Researcher: The target is a YdhG-like domain-containing protein from Bremerella: MGNRRPSGVFSPKDLLADFPLSVRDTAQSLRKLVKEAVPDVREKAYPGWRIIGYRQSFYFAFIQPKADHVRLGFQWGTRLPDEEGLLEGEELSHIRYVPFESALDIPVDSITRLVQYASCHK

The starting design is a 73-residue minibinder: SLFRMLSGVEFTEEQKELIRRVAEEGDLQALEELERSVGEDEKAQEAAQYISILLSQNPERLRREVREFLASQ

Structure prediction before any mutation:
Amino acid sequence: MGNRRPSGVFSPKDLLADFPLSVRDTAQSLRKLVKEAVPDVREKAYPGWRIIGYRQSFYFAFIQPKADHVRLGFQWGTRLPDEEGLLEGEELSHIRYVPFESALDIPVDSITRLVQYASCHK
Amino acid sequence: SLFRMLSGVEFTEEQKELIRRVAEEGDLQALEELERSVGEDEKAQEAAQYISILLSQNPERLRREVREFLASQ
Repeated sequence: MGNRRPSGVFSPKDLLADFPLSVRDTAQSLRKLVKEAVPDVREKAYPGWRIIGYRQSFYFAFIQPKADHVRLGFQWGTRLPDEEGLLEGEELSHIRYVPFESALDIPVDSITRLVQYASCHK
Repeated sequence: SLFRMLSGVEFTEEQKELIRRVAEEGDLQALEELERSVGEDEKAQEAAQYISILLSQNPERLRREVREFLASQ
């Protein structure tokens, strides 16, 4: 309502609460995957852009929930090896993403490798 | 908005020039240098991430909002 929040209180859970359960579950699975792939990663939710960003030195990835799916985006996606053809967004200048309609669609080993590579390389 | 986010950060003149190159020229090397130069400044890193997203997804909007920001400086 009209209450004020301290800076930094907004969480990924707060962001995801506005989305349908299937989108929320998918995003939570991706959050777990990213944090397991890069254990020291910094995670932050951004209410204005409706994303969850991931960085070490720089932001290298983000989770973007949508009305009926979730995108896992890579800030420098054009630099990622994609032998399996998972990355979409060829019309974009440098960002690429993988869309997921459910947690069951996540190819865990393949996505883990992409996240690990993105965290270490530009 | 990007304008409000940029206005909340005290960028150096060098960083403003990098921001201009990204928005006007699509200069990805300038974007990479901006990301490096802002270091651990959390608000500046947030701004750099949004610039990156807009450059990729809506470069015309990026250009407009950056022009507005730089003119206000």

Where do they meet?

Modeller: Binder helix 3 lies against target W76 and H94. Helix 4 runs from target K44 and R55 past Y46, W49 and Y59 to I95. All structures and outcomes here are computed rather than measured, and real binding may differ.

Researcher: The first round mutates the binder's helix 3 with E35I. Is that a predicted gain, loss or neutral?

Modeller: A large loss. E35 hydrogen-bonds to target W76 and forms a salt bridge with K122. Isoleucine can do neither, which may explain why the binder shifts pose, putting I35 against target G48 and W49.

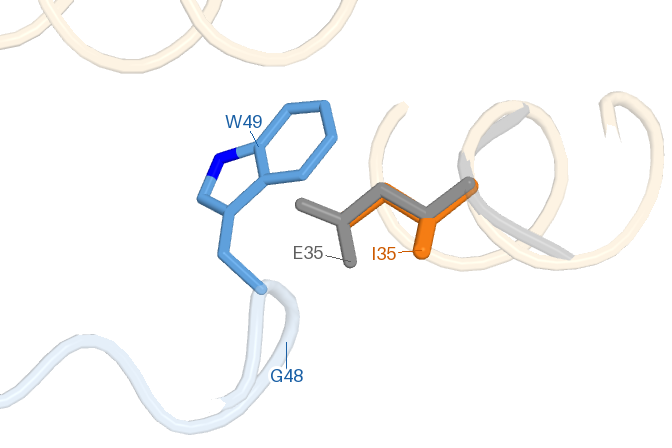
E35I near target G48 and W49, with the old binder laid onto the new pose; the old side chain is gray, the new orange and the target's residues blue. Here and below, any dashes link polar atoms that lie close in one sampled model; the text goes by what most predictions agree on, which may be fewer bonds.

Researcher: Is L31V with S56V expected to at least match the running best?

Modeller: No, it falls far short. L31, in helix 3, rests on target W76 and H94; S56, in helix 4, touches target I95. The variant has no reliable placement, and either mutation could be responsible.

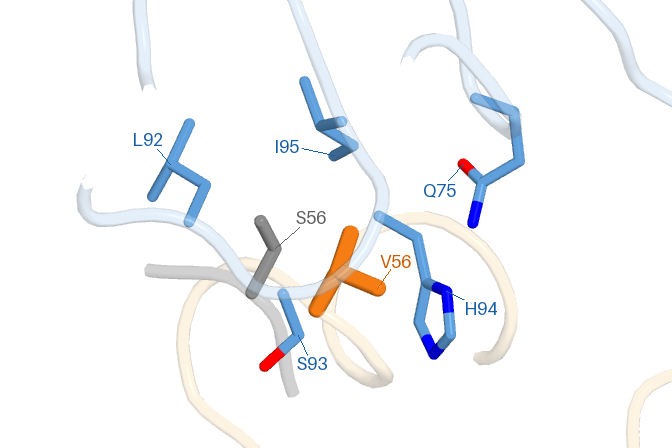
S56V beside target S93, H94 and I95.

Researcher: Gain, loss or no change predicted from M5W, Q45P and E46W?

Modeller: A large loss, with no convincing pose. Originally, M5 in helix 1 touches target W49, Q45 hydrogen-bonds to target S57's backbone, and E46 pairs with target K44. Proline could disrupt helix 4 and the tryptophans could crowd the interface, but these effects are inseparable here.

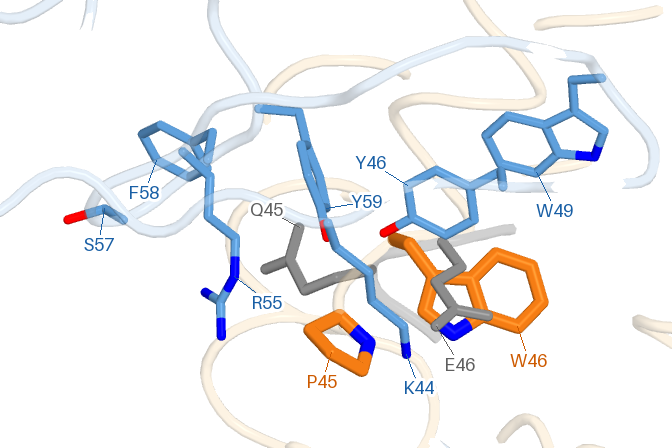
E46W and Q45P laid onto the earlier pose, near target K44, Y46 and S57.

Researcher: How does Q49M stack up in the prediction?

Modeller: Ahead, so it becomes the running best. This helix 4 glutamine lies on target W49 and Y59; methionine instead nestles among Y46, I51 and Y59. Its flexible, nonpolar chain plausibly fits there, though neighbouring contacts change too.

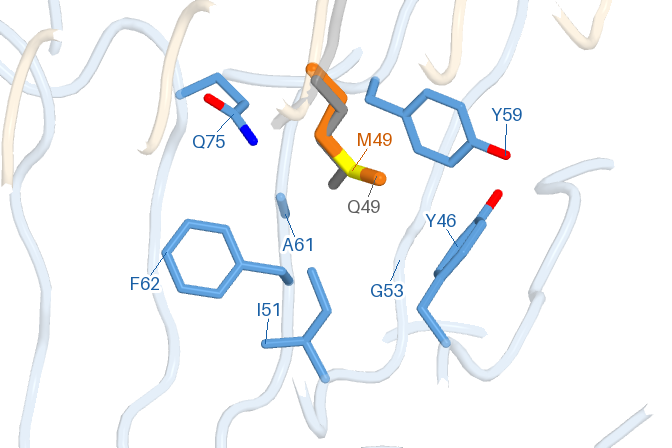
Q49M among target Y46, I51 and Y59.

Researcher: How do E46W and S56K look for predicted binding?

Modeller: Very poor, with no dependable pose. The mutations remove E46's salt bridge to target K44 and S56's hydrogen bonds to target S93 and H94. E46W has now appeared in two large losses, though never alone.

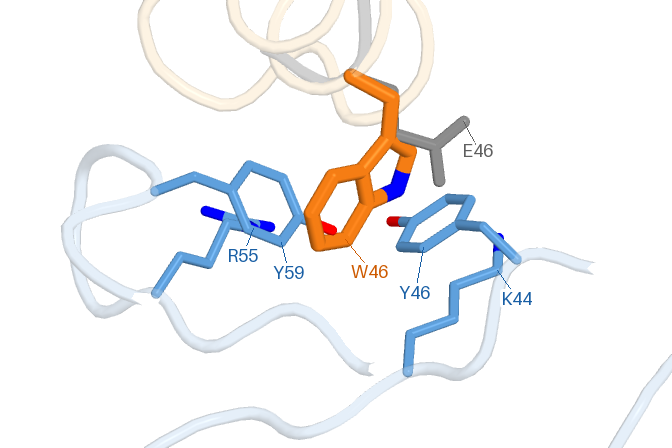
E46W laid onto the earlier pose, near target K44, Y46 and Y59.

Researcher: How would the model label E40L with L54F?

Modeller: A loss. Leucine at loop position 40 gives up the salt bridge to target R55, while position 54 in helix 4 still touches target W49. The missing charge is a plausible cause, but phenylalanine's bulk may contribute.

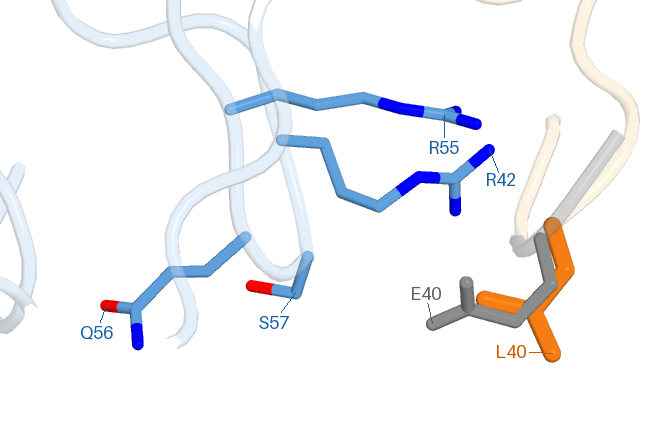
E40L near target R42 and R55.

Researcher: Do E35K, E40L and Q57R together reach the running best's predicted level?

Modeller: No, they fall well below it, and placement becomes uncertain. Two acids that pair with target K122 and R55 disappear, and Q57 in helix 4, which only grazes target Q64, turns positive. Repulsion from this basic surface seems likely.

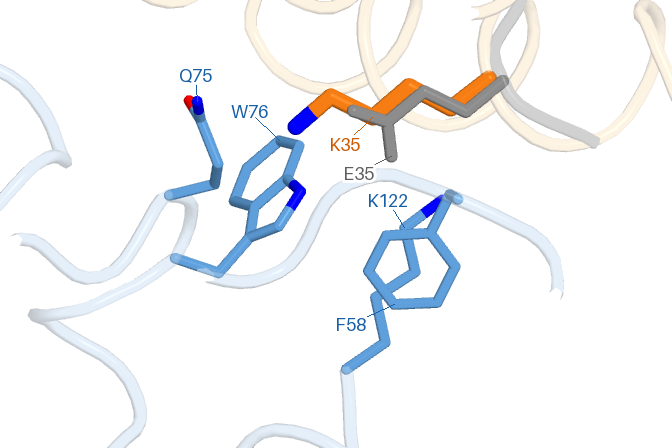
E35K laid onto the earlier pose, near target W76 and K122.

Researcher: What change is expected from Y50I with S56A?

Modeller: A gain, and both carry forward. In helix 4, I50 keeps tyrosine's contact with target W49 but leaves Y46. A56 stays on target I95 without serine's hydrogen bonds, and binder L2 now reaches target W49. Smaller side chains may let the helix seat better; neither mutation earns sole credit.

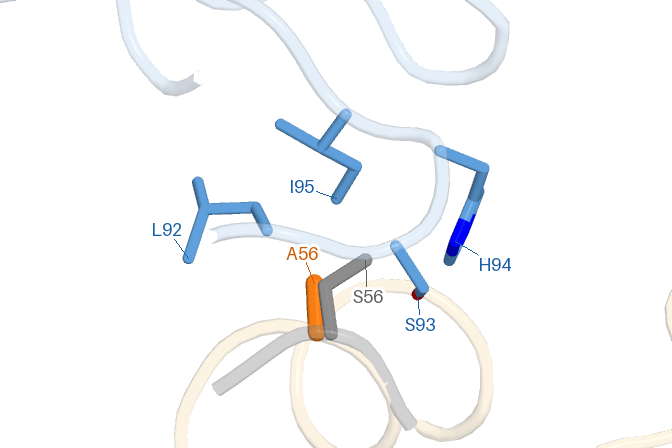
S56A beside target S93, H94 and I95.

Researcher: Where does M49Q with E60S stand in the prediction?

Modeller: Roughly level, so the running best stays. Glutamine trades methionine's contact with target I51 for hydrogen bonds to Y46, Q75 and the A61 backbone, which may compensate. Position 60, in helix 5, makes no lasting contact either way.

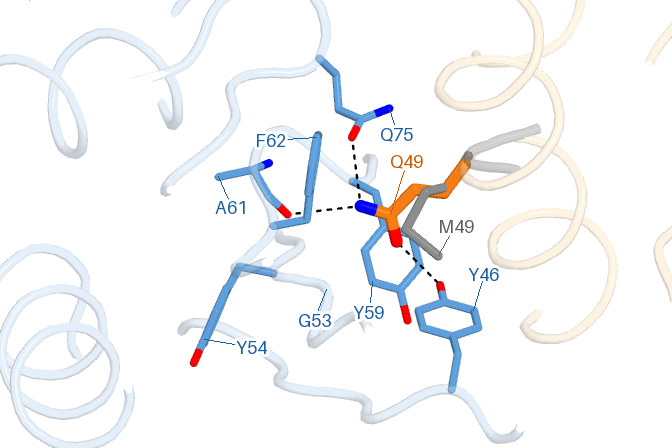
M49Q among target Y46, A61 and Q75.

Researcher: What is the binding forecast for L55E?

Modeller: Poor; binding deteriorates. This helix 4 leucine covers target H94, whereas glutamate hydrogen-bonds to S93. That bond apparently cannot replace nonpolar packing on the ring.

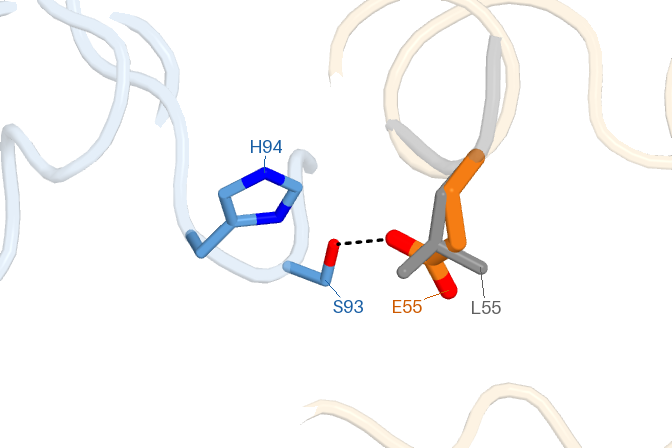
L55E beside target S93 and H94.

Researcher: Is R36I with A56M a predicted gain, loss or neutral?

Modeller: A large loss. Position 36 in helix 3 goes from no stable contact to brushing target K122. M56 adds target S93 to its I95 contact, while binder L28 leaves target W76. Methionine may be too long, but the contacts don't establish the cause.

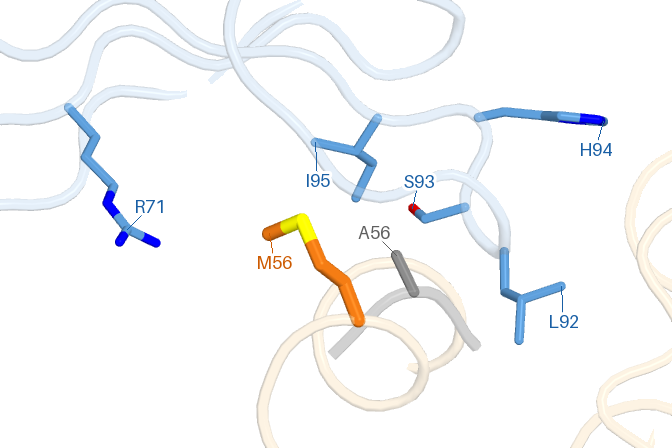
A56M near target S93 and I95.

Researcher: Is A56V expected to hold the running best's level?

Modeller: Yes, it matches it, but is not kept. Valine touches target L92 as well as I95, while binder I53 loses I95. Since valine fits here, L31V looks more suspect in the earlier pair, although the background differs.

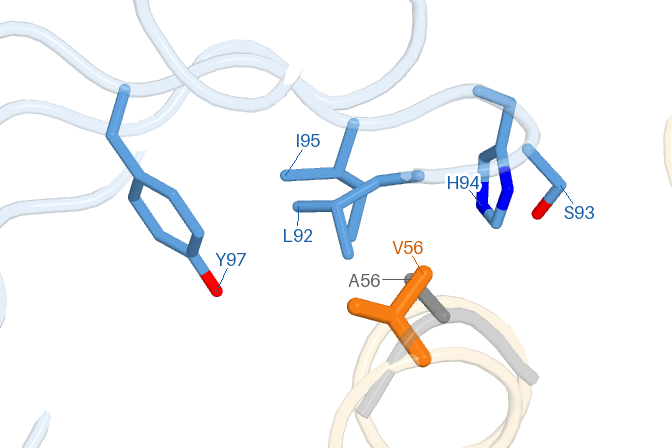
A56V beside target L92 and I95.

Researcher: What does the model make of M49Q, I51V and Q57F?

Modeller: A gain, and all three enter the running best. Q49 again hydrogen-bonds to target Y46, Q75 and A61, while position 51 in helix 4 stays off the interface. F57 exchanges a hydrogen bond to target Q64 for packing on L92 and I95. Covering that nonpolar patch is a plausible source of the gain, though not isolated.

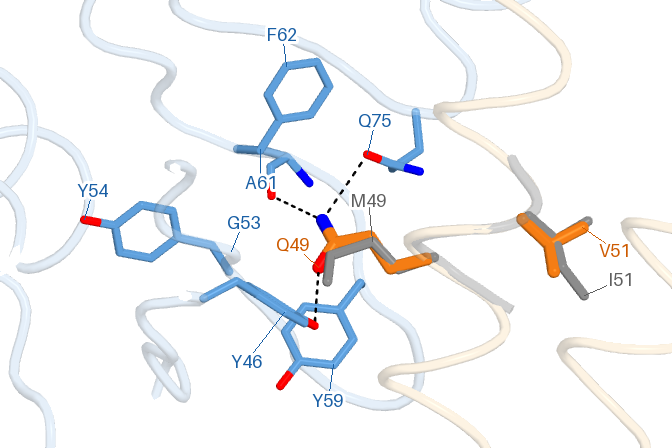
M49Q and I51V, with target Y46, Y59, A61 and Q75.

Researcher: How does L54E compare in predicted binding?

Modeller: It falls behind. Glutamate still touches target W49, but a charge probably suits that aromatic face less than leucine does. Binder L2 also loses its contact there.

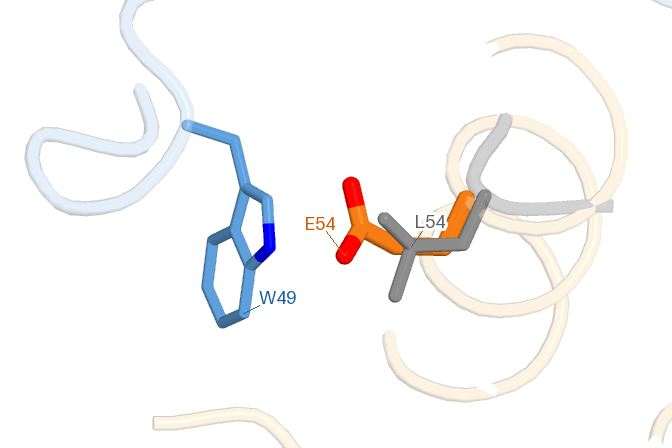
L54E against target W49.

Researcher: How do E32D and E46P look in the prediction?

Modeller: Very poor. E32 in helix 3 lies on target W76 and pairs with R79; in a changed pose, D32 pairs with target R55 instead. P46 loses glutamate's bridge to target K44 and may distort helix 4. Either could drive the shift.

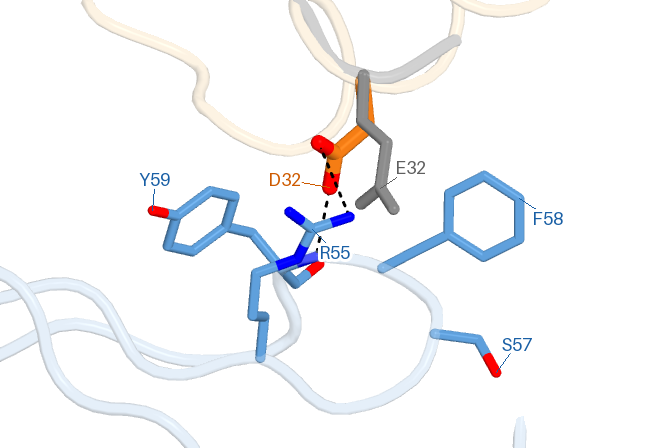
E32D near target R55, F58 and Y59, with the old binder laid onto the new pose.

Researcher: Which label is predicted for L2Q, E40D and F57V?

Modeller: A large loss. Q2 in helix 1 still touches target W49, and D40 bridges to both target R42 and R55. However, V57 hardly reaches target L92, and binder M5 and R61 leave target W49. Lost packing is the likelier explanation, though no mutation is isolated.

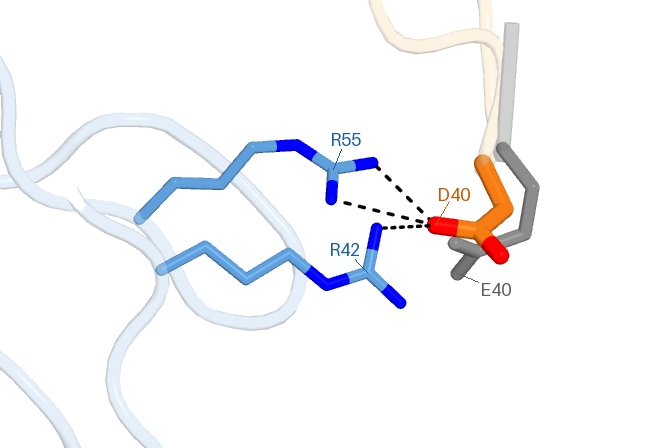
E40D near target R42 and R55.

Researcher: Is E65G expected to equal the running best?

Modeller: Yes, about level, and it is not kept. E65 in helix 5 only skims target W49, so removing its side chain probably costs little, even though binder M5 also leaves that ring.

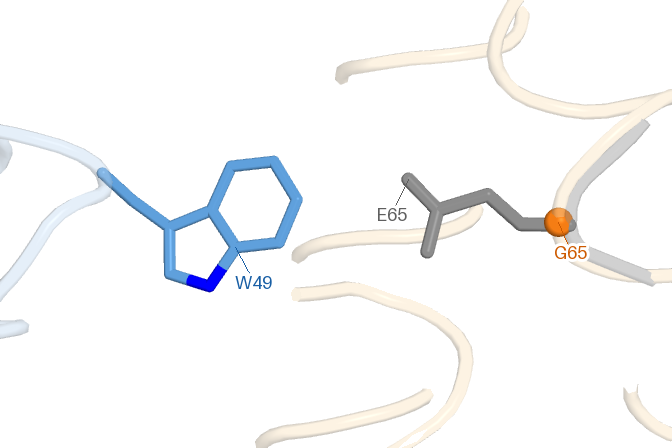
E65G near target W49.

Researcher: Which design is best overall?

Modeller: The one carrying Y50I, I51V, S56A and Q57F, with glutamine restored at 49. It is predicted to bind far better than the start, with a confidently modelled interface: SLFRMLSGVEFTEEQKELIRRVAEEGDLQALEELERSVGEDEKAQEAAQIVSILLAFNPERLRREVREFLASQ

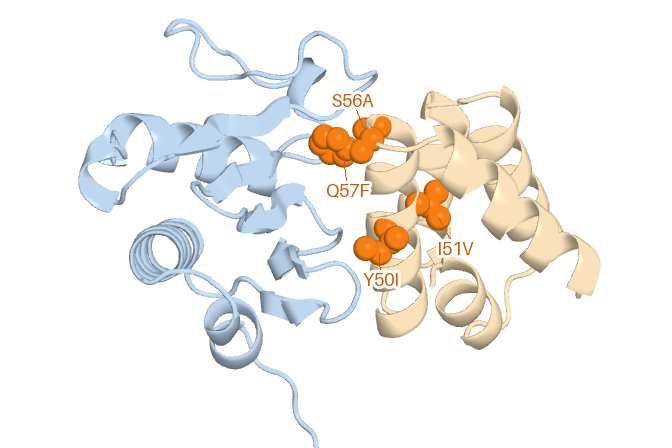
The final complex, target pale blue and binder pale orange, with side chains that differ from the start as orange spheres.

Researcher: What does this target want from a binder?

Modeller: The predictions favor acids at binder positions 32, 35, 40, 42 and 46, facing target R79, K122, R55, R42 and K44. E35 has the clearest individual support.

They also favor nonpolar cover: binder L28, L31 and L55 over target W76 and H94; L2, M5, I50 and L54 around target W49; and F57 on target L92 and I95. Position 49 accepts glutamine or methionine, and position 56 alanine or valine.

Avoid removing E35's acid or putting glutamate at 54 or 55. Proline in helix 4, tryptophan at 46 and long side chains at 56 also accompany predicted losses, though only in combination with other mutations.